Q: How does a nanobody grip a helical surface where greasy side chains, which favor burial, lie among charged ones that need water or a polar partner? The target is the ribonuclease P protein component from Bacteroidota, or possibly one domain of it.

Target sequence: MAVAMQTFRKNERLCSATEIDRLFREGKTLFRHPLKLIWLPAAWEGPPVVKVIISVPKRNFRHAVSRNRIRRMIRECYRKNKWILSEGLGDQKCTLGLVFSGKEIPQYIKLEPIIIQLFRRLIQEHEKAAG

Starting nanobody: QVQLVESGGGSVQAGGSLRLSCAASGTTFKIFYMGWFRQAPGKEREGVAALRTISKKTYYADSVKGRFTVSLDNAKNTVYLQMNSLKPEDTALYYCAAGIGPLRNWDDPSDWNYWGQGTQVTVSA

Modelled complex:
């Protein structure tokens, strides 16, 4: 894969408090332990296709080091596999939330298949809605 | 870490039909494209048919449109090629292929990551 397709740039981060709130209130949820995926169709000018927020709830991991480790793993899985969403969504933009719902620090090798399968389900749901 | 095993090749007379199967095993959740290529002796490998595993969108070479149909059974991780109205020109070694990355040109072999061993199709006049 081209290096540019595996980057994770600042404009790919969902930072607007209003849009984050809307995502969690109105988004469609997909679940595959230990990840929850929330997504909401959106519109904006130009790249990227997806803006993502990654969340590791404090209630399950009191130490910031542990939360940051999990967040980095999810970010790496996203960075390497986001092309799936770009190809599957076409011109449709979306906001995306990736929420870690497990109680143990995961192994990267077990987390990546889960995020890939969640992305496949997202694309399937998108394709069904588009008809 | 994906393995592809073709079956269903053989000999038929012109006008006949064959159905090729390709079973995928291993890390099949990574497969986003499956398809069929063929290679006759002395010729380059050419794309025959392909599909996207999620949307099921299909692609065909002009030479086989209307005669060949590619389909996928997700439960079995198996792609099929139904070949009808076969012609001697269809004689070739047929390869199953799987893609795990972005696909720019469906008929370009360099865009495909995993390949089967091939199954021979021979169409006699």
């Amino acid at each position: 894969m081209a290096v540019a397709m595996q980057t994770f740039r600042k404009n790919e981060r969902l930072c607007s408090a209003t849009e984050i709130d809307r995502l969690f209130r109105e988004g469609k949820t997909l679940f595959r332990h230990p990840l929850k995926l929330i997504w909401l169709p959106a519109a904006w000018e130009g790249p990227p296709v997806v803006k993502v927020i990654i969340s590791v709830p404090k209630r399950n991991f009191r130490h910031a080091v542990s939360r940051n480790r999990i967040r980095r793993m999810i970010r790496e899985c996203y960075r390497k596999n986001k092309w799936i969403l770009s190809e599957g969504l076409g011109d449709q933009k979306c906001t995306l939330g990736l929420v870690f719902s497990g109680k143990e620090i995961p192994q990267y090798i077990k987390l990546e298949p889960i995020i890939i399968q969640l992305f496949r389900r997202l694309i399937q749901e998108h394709e069904k809605a588009a008809g | 870490q994906v393995q592809l095993v073709e079956s269903g090749g053989g000999s038929v007379q012109a006008g006949g039909s064959l159905r090729l199967s390709c079973a995928a095993s291993g890390t099949t959740f990574k497969i986003f494209y499956m398809g069929w290529f063929r290679q006759a002796p002395g010729k380059e490998r050419e794309g025959v048919a392909a599909l996207r595993t999620i949307s099921k969108k299909t692609y065909y070479a002009d030479s086989v449109k209307g005669r060949f149909t590619v389909s996928l059974d997700n439960a079995k991780n198996t792609v099929y090629l139904q070949m009808n109205s076969l012609k001697p020109e269809d004689t070739a070694l047929y390869y199953c292929a799987a893609g795990i990355g972005p696909l720019r040109n469906w008929d370009d072999p360099s865009d495909w990551n995993y390949w089967g061993q091939g199954t021979q199709v021979t169409v006699s006049a």

A: All structures and binding outcomes here are computer predictions, not measurements. Numbering is sequential along each chain, without an antibody scheme. Initially, the binder's CDR1 rests F29 on the target's P113, I116 and Q117, and F32 on W83, I84 and R120. CDR2 reaches target E87, R120 and I123, while CDR3 meets M1, M5 and W83.

Q: What does F29L+I31N do in CDR1?

A: It is expected to reduce affinity sharply. Binder F29 and I31 both make backbone hydrogen bonds to target R120, but the variant has no reliable placement. Neither mutation can be blamed separately.

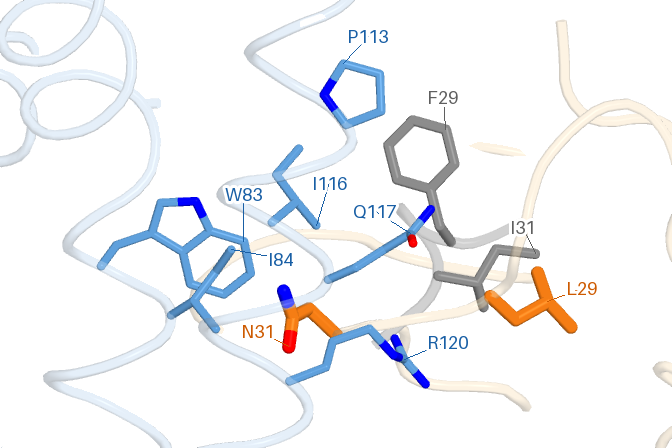
F29L+I31N overlaid on the earlier pose near target P113, I116 and R120, with old side chains gray, new ones orange and target residues blue. These views use one predicted model apiece and draw its polar contacts as dashes; a bond that most other predictions lack is treated as absent in the text.

Q: And F29R+I54T+S55A, spanning CDR1 and CDR2?

A: A large predicted loss, again without a dependable pose. A charge replaces the ring lying against target P113 and I116, and a polar threonine replaces the isoleucine against R120 and I123. Poorer nonpolar packing is a plausible cause.

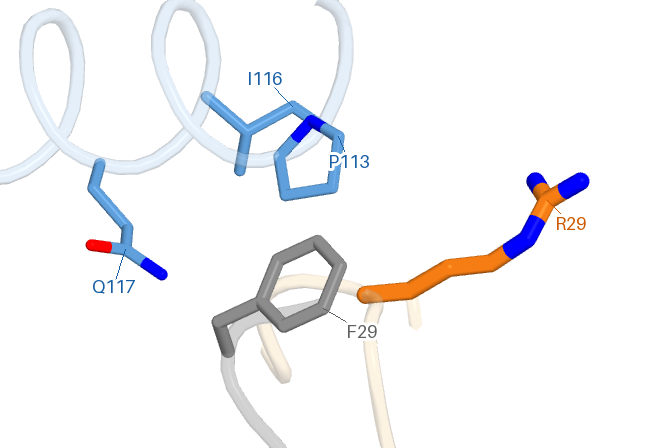
F29R overlaid on the earlier pose beside target P113, I116 and Q117.

Q: What about K30R in CDR1?

A: It is predicted to be beneficial. The lysine has no lasting contact, whereas arginine forms a salt bridge with target E112 and lies against I116, perhaps helped by its longer reach and broad charged tip. This becomes the best design so far.

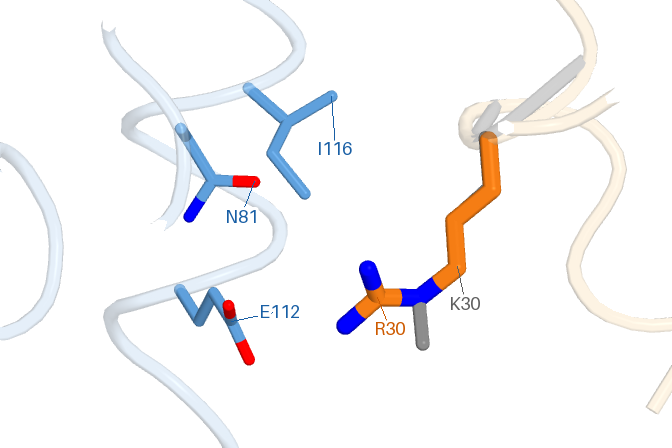
K30R with target N81, E112 and I116.

Q: From there, how does F29L+R30K+S55N fare?

A: It is inferior by the score. Binder position 29 loses its contact with target I116, although lysine here keeps the E112 salt bridge and the new asparagine hydrogen-bonds to target E127. Thinner packing may outweigh that added bond, but this step does not separate the three mutations.

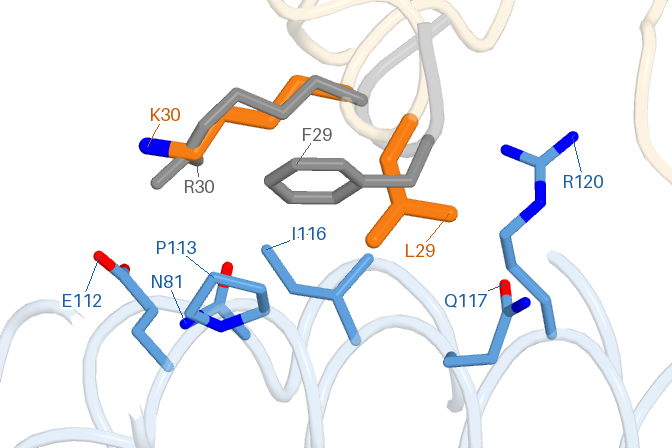
F29L+R30K among target E112, P113, I116 and Q117.

Q: What happens with R30D+I31Q?

A: The pair is predicted to destabilize the complex greatly, leaving its arrangement uncertain. Aspartate would put a negative charge where arginine pairs with target E112, so repulsion is plausible, though the glutamine may contribute.

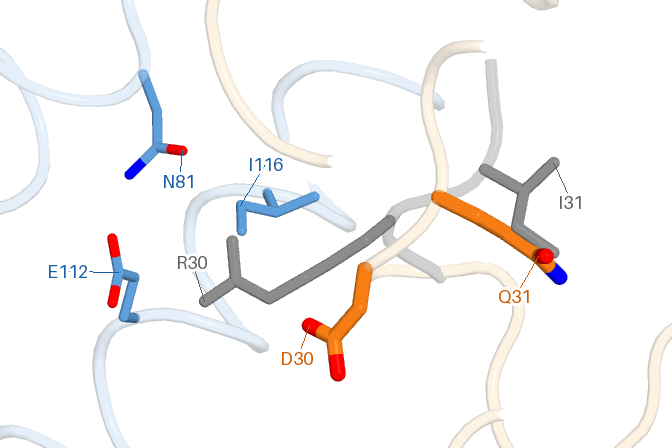
R30D+I31Q near target N81, E112 and I116.

Q: What does F29L do alone?

A: It is expected to reduce affinity. Leucine still touches target P113, I116 and Q117 and retains the backbone bond to R120, so the contacts do not explain the loss.

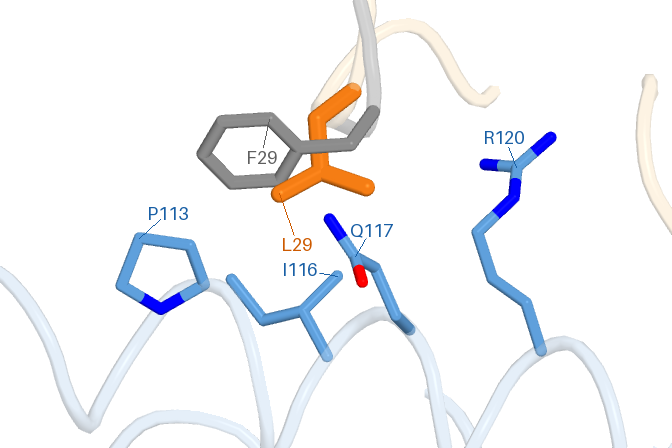
F29L with target P113, I116, Q117 and R120.

Q: And S55N alone?

A: This step is predicted to be strongly deleterious. The CDR2 serine only grazes target E127, yet with asparagine the binder cannot be placed reliably. The cause is unclear, especially as F29L+R30K+S55N holds a pose.

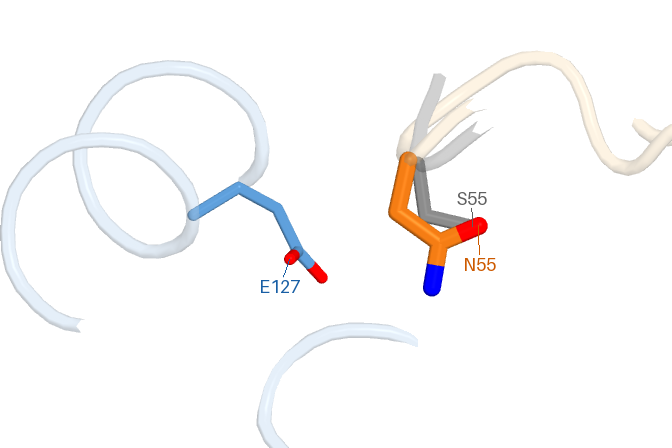
S55N overlaid on the earlier pose beside target E127.

Q: How about F29L+R52S+P102K, one mutation in each loop?

A: It is expected to enhance affinity greatly and becomes the best design so far. Binder position 52 trades a salt bridge with target E87 for a hydrogen bond. Position 102 leaves target M1 and M5 but stays on W83, and position 29 keeps its partners.

The pose also shifts: binder I54 moves from target R120 and I123 onto W83 and I84, and binder Y33 gains packing against W83. Better coverage of this hydrophobic patch may explain the gain, but no single mutation can take the credit.

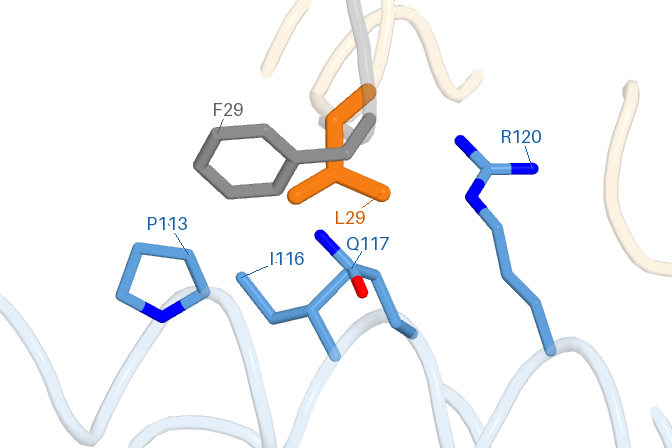
F29L beside target P113, I116, Q117 and R120.

Q: What follows from I31F+Y33H+Y59N?

A: A large predicted loss. Binder position 31 keeps its backbone bond, but histidine loses both the tyrosine's packing on target W83 and its hydrogen bond to E87. Binder Y59's faint touch on E87 disappears, as do the contacts of binder R30 with target I116 and binder R104 with target M1. Losing Y33's double role is a likely contributor, though it is not isolated.

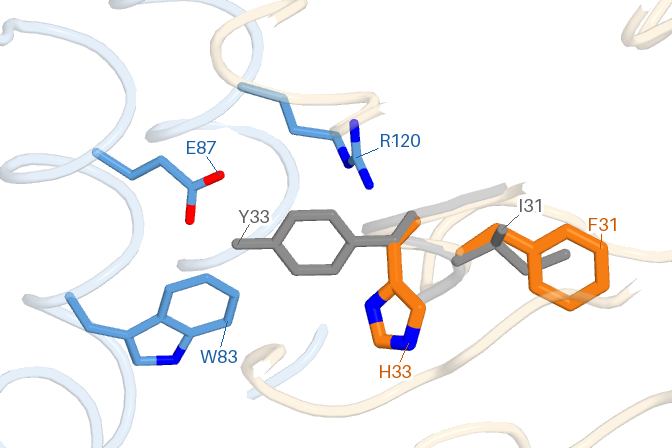
I31F+Y33H with target W83, E87 and R120.

Q: What about S55N+N105R?

A: It is superior by the score and is carried forward. In the shifted pose, binder S55 lies against target E87, and asparagine now hydrogen-bonds to that residue's backbone. Binder S52 loses its bond to E87, and binder R104 leaves target M1. New surroundings may explain why asparagine now fits, although N105R in CDR3 could matter despite making no stable contact.

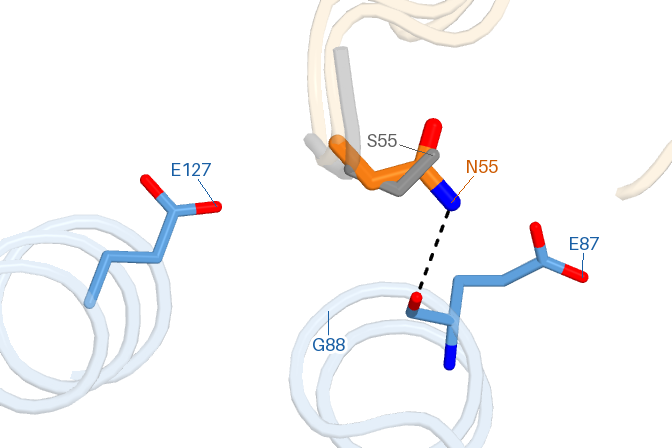
S55N near target E87, G88 and E127.

Q: How does T53R in CDR2 compare?

A: It is predicted to destabilize the complex. Threonine hydrogen-bonds to target R120, whereas arginine brings a second positive charge close to it, probably exchanging attraction for repulsion.

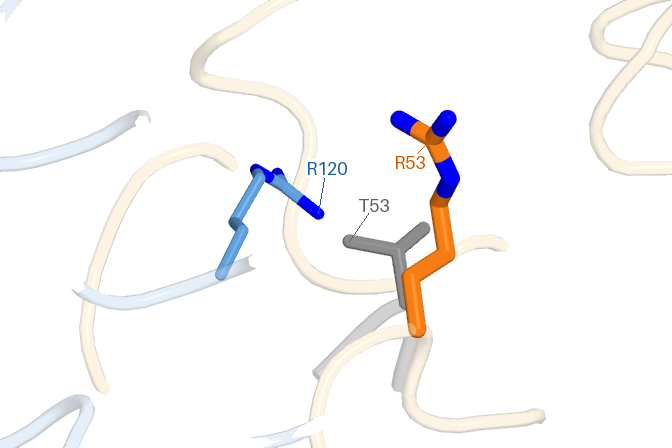
T53R beside target R120.

Q: And I31M?

A: It is predicted to be neutral, so isoleucine stays. This binder position bonds to target R120 through its backbone, which methionine supplies equally well.

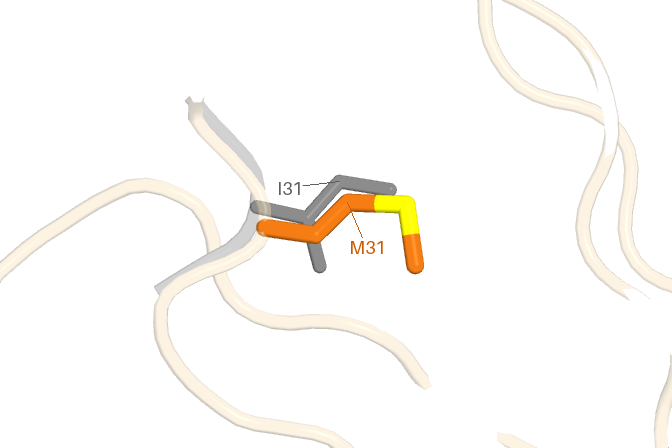
I31M, with no target residue near enough to draw.

Q: What comes of I31D+N55R?

A: The pair is expected to reduce affinity greatly, and no trustworthy pose emerges. Beforehand, binder I31 bonds through its backbone to target R120, and binder N55 bonds to the backbone of target E87. A charged aspartate might unsettle CDR1, and arginine may be too long to reproduce the asparagine's bond, but their effects cannot be told apart.

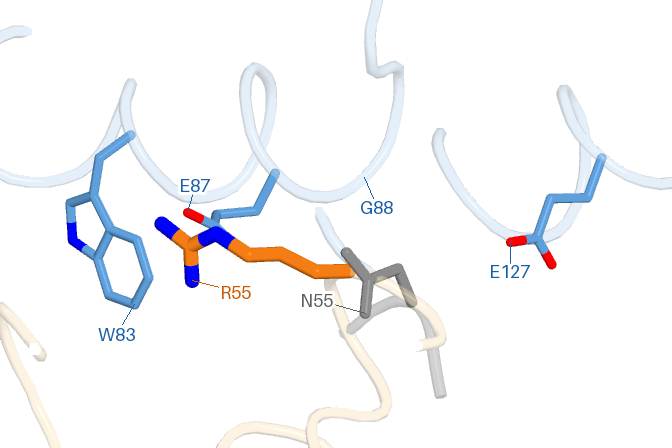
N55R overlaid on the earlier pose near target W83, E87, G88 and E127.

Q: What does K102P+L103I+D111E do in CDR3?

A: The score is essentially unchanged, and the mutations are not kept. Proline retains the contact with target W83 and adds M5, while binder positions 103 and 111 have no persistent partner before or after. The lysine's charge therefore seems dispensable.

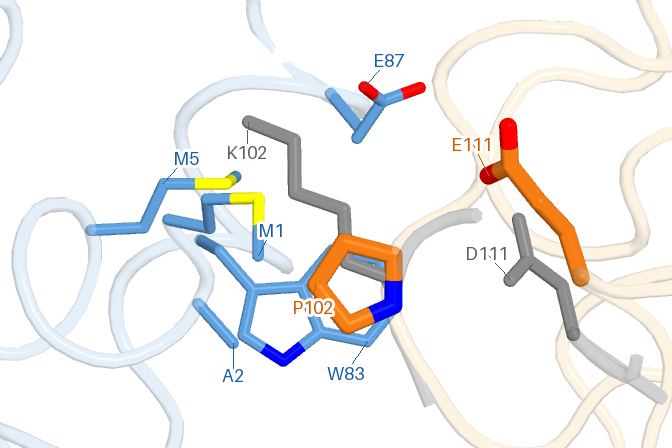
K102P+D111E near target M1, M5, W83 and E87.

Q: What about L29F, which restores the original ring?

A: It is predicted to be neutral, so leucine remains. Both residues lie against target P113, I116 and Q117 and make the backbone bond to R120. Binder K102 gains a salt bridge with target E87 without evident benefit. The preference for phenylalanine seen before the pose shift is absent here, and the contacts do not show why.

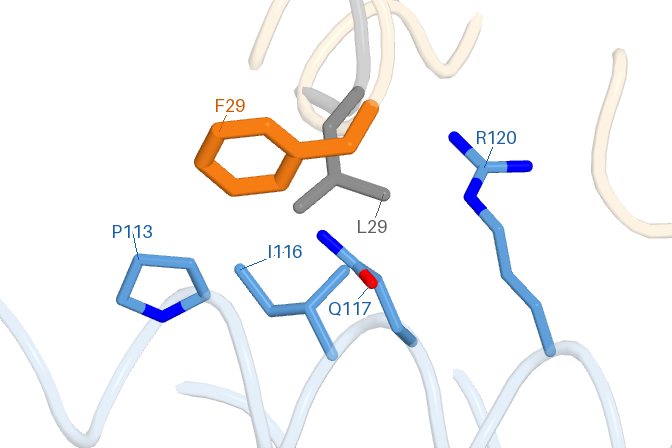
L29F with target P113, I116, Q117 and R120.

Q: And L29S+N55T?

A: This step is predicted to be deleterious. Serine keeps the backbone bond to target R120 but gives up the packing against P113, I116 and Q117. Threonine only brushes target E87 and G88, losing the asparagine's hydrogen bond. Either loss could be responsible, and a new salt bridge from binder K102 to target E87 does not appear to make up for them.

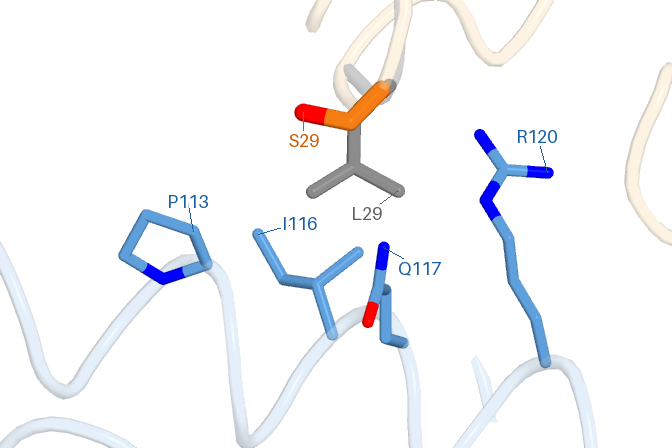
L29S beside target P113, I116, Q117 and R120.

Q: Which design comes out best overall?

A: The one carrying F29L+K30R+R52S+S55N+P102K+N105R. It shows a large predicted gain over the starting nanobody, and its interface is modelled with confidence.

Final nanobody: QVQLVESGGGSVQAGGSLRLSCAASGTTLRIFYMGWFRQAPGKEREGVAALSTINKKTYYADSVKGRFTVSLDNAKNTVYLQMNSLKPEDTALYYCAAGIGKLRRWDDPSDWNYWGQGTQVTVSA

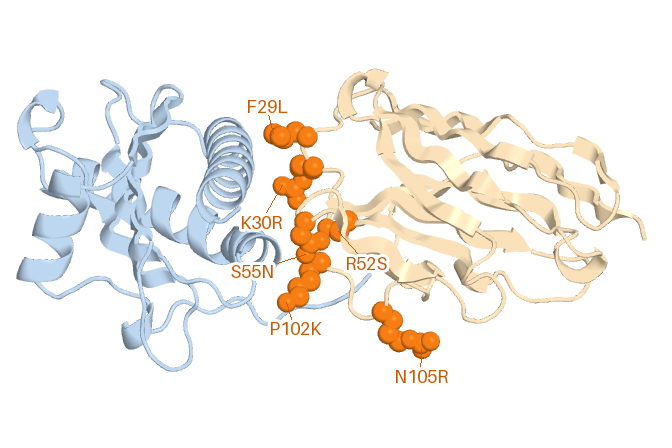
The whole final complex, with the target pale blue, the binder pale orange and the side chains that differ from the start as orange spheres.

Q: What does this target want from a binder?

A: The predictions favor nonpolar cover over two patches. Binder F32, Y33 and I54 gather on the patch formed by target W83 and I84, with either lysine or proline at binder position 102 also touching W83. Against target P113 and I116, binder position 29 does about equally well with leucine or phenylalanine in the final pose.

Around these patches they favor matched polar partners: arginine at binder position 30 for target E112, threonine at 53 for target R120, and tyrosine at 33 for target E87. Asparagine at 55 bonds to the backbone of E87, but is part of a gain only after the pose shifts. The backbones of binder positions 29 and 31 also hold target R120, with isoleucine or methionine suitable at 31.

They disfavor a positive charge at binder position 53, beside target R120. Also best avoided are an acid at 30, serine or arginine at 29, a polar residue at 31 or 54, histidine at 33, and arginine or threonine at 55, although each of these is seen only alongside other mutations.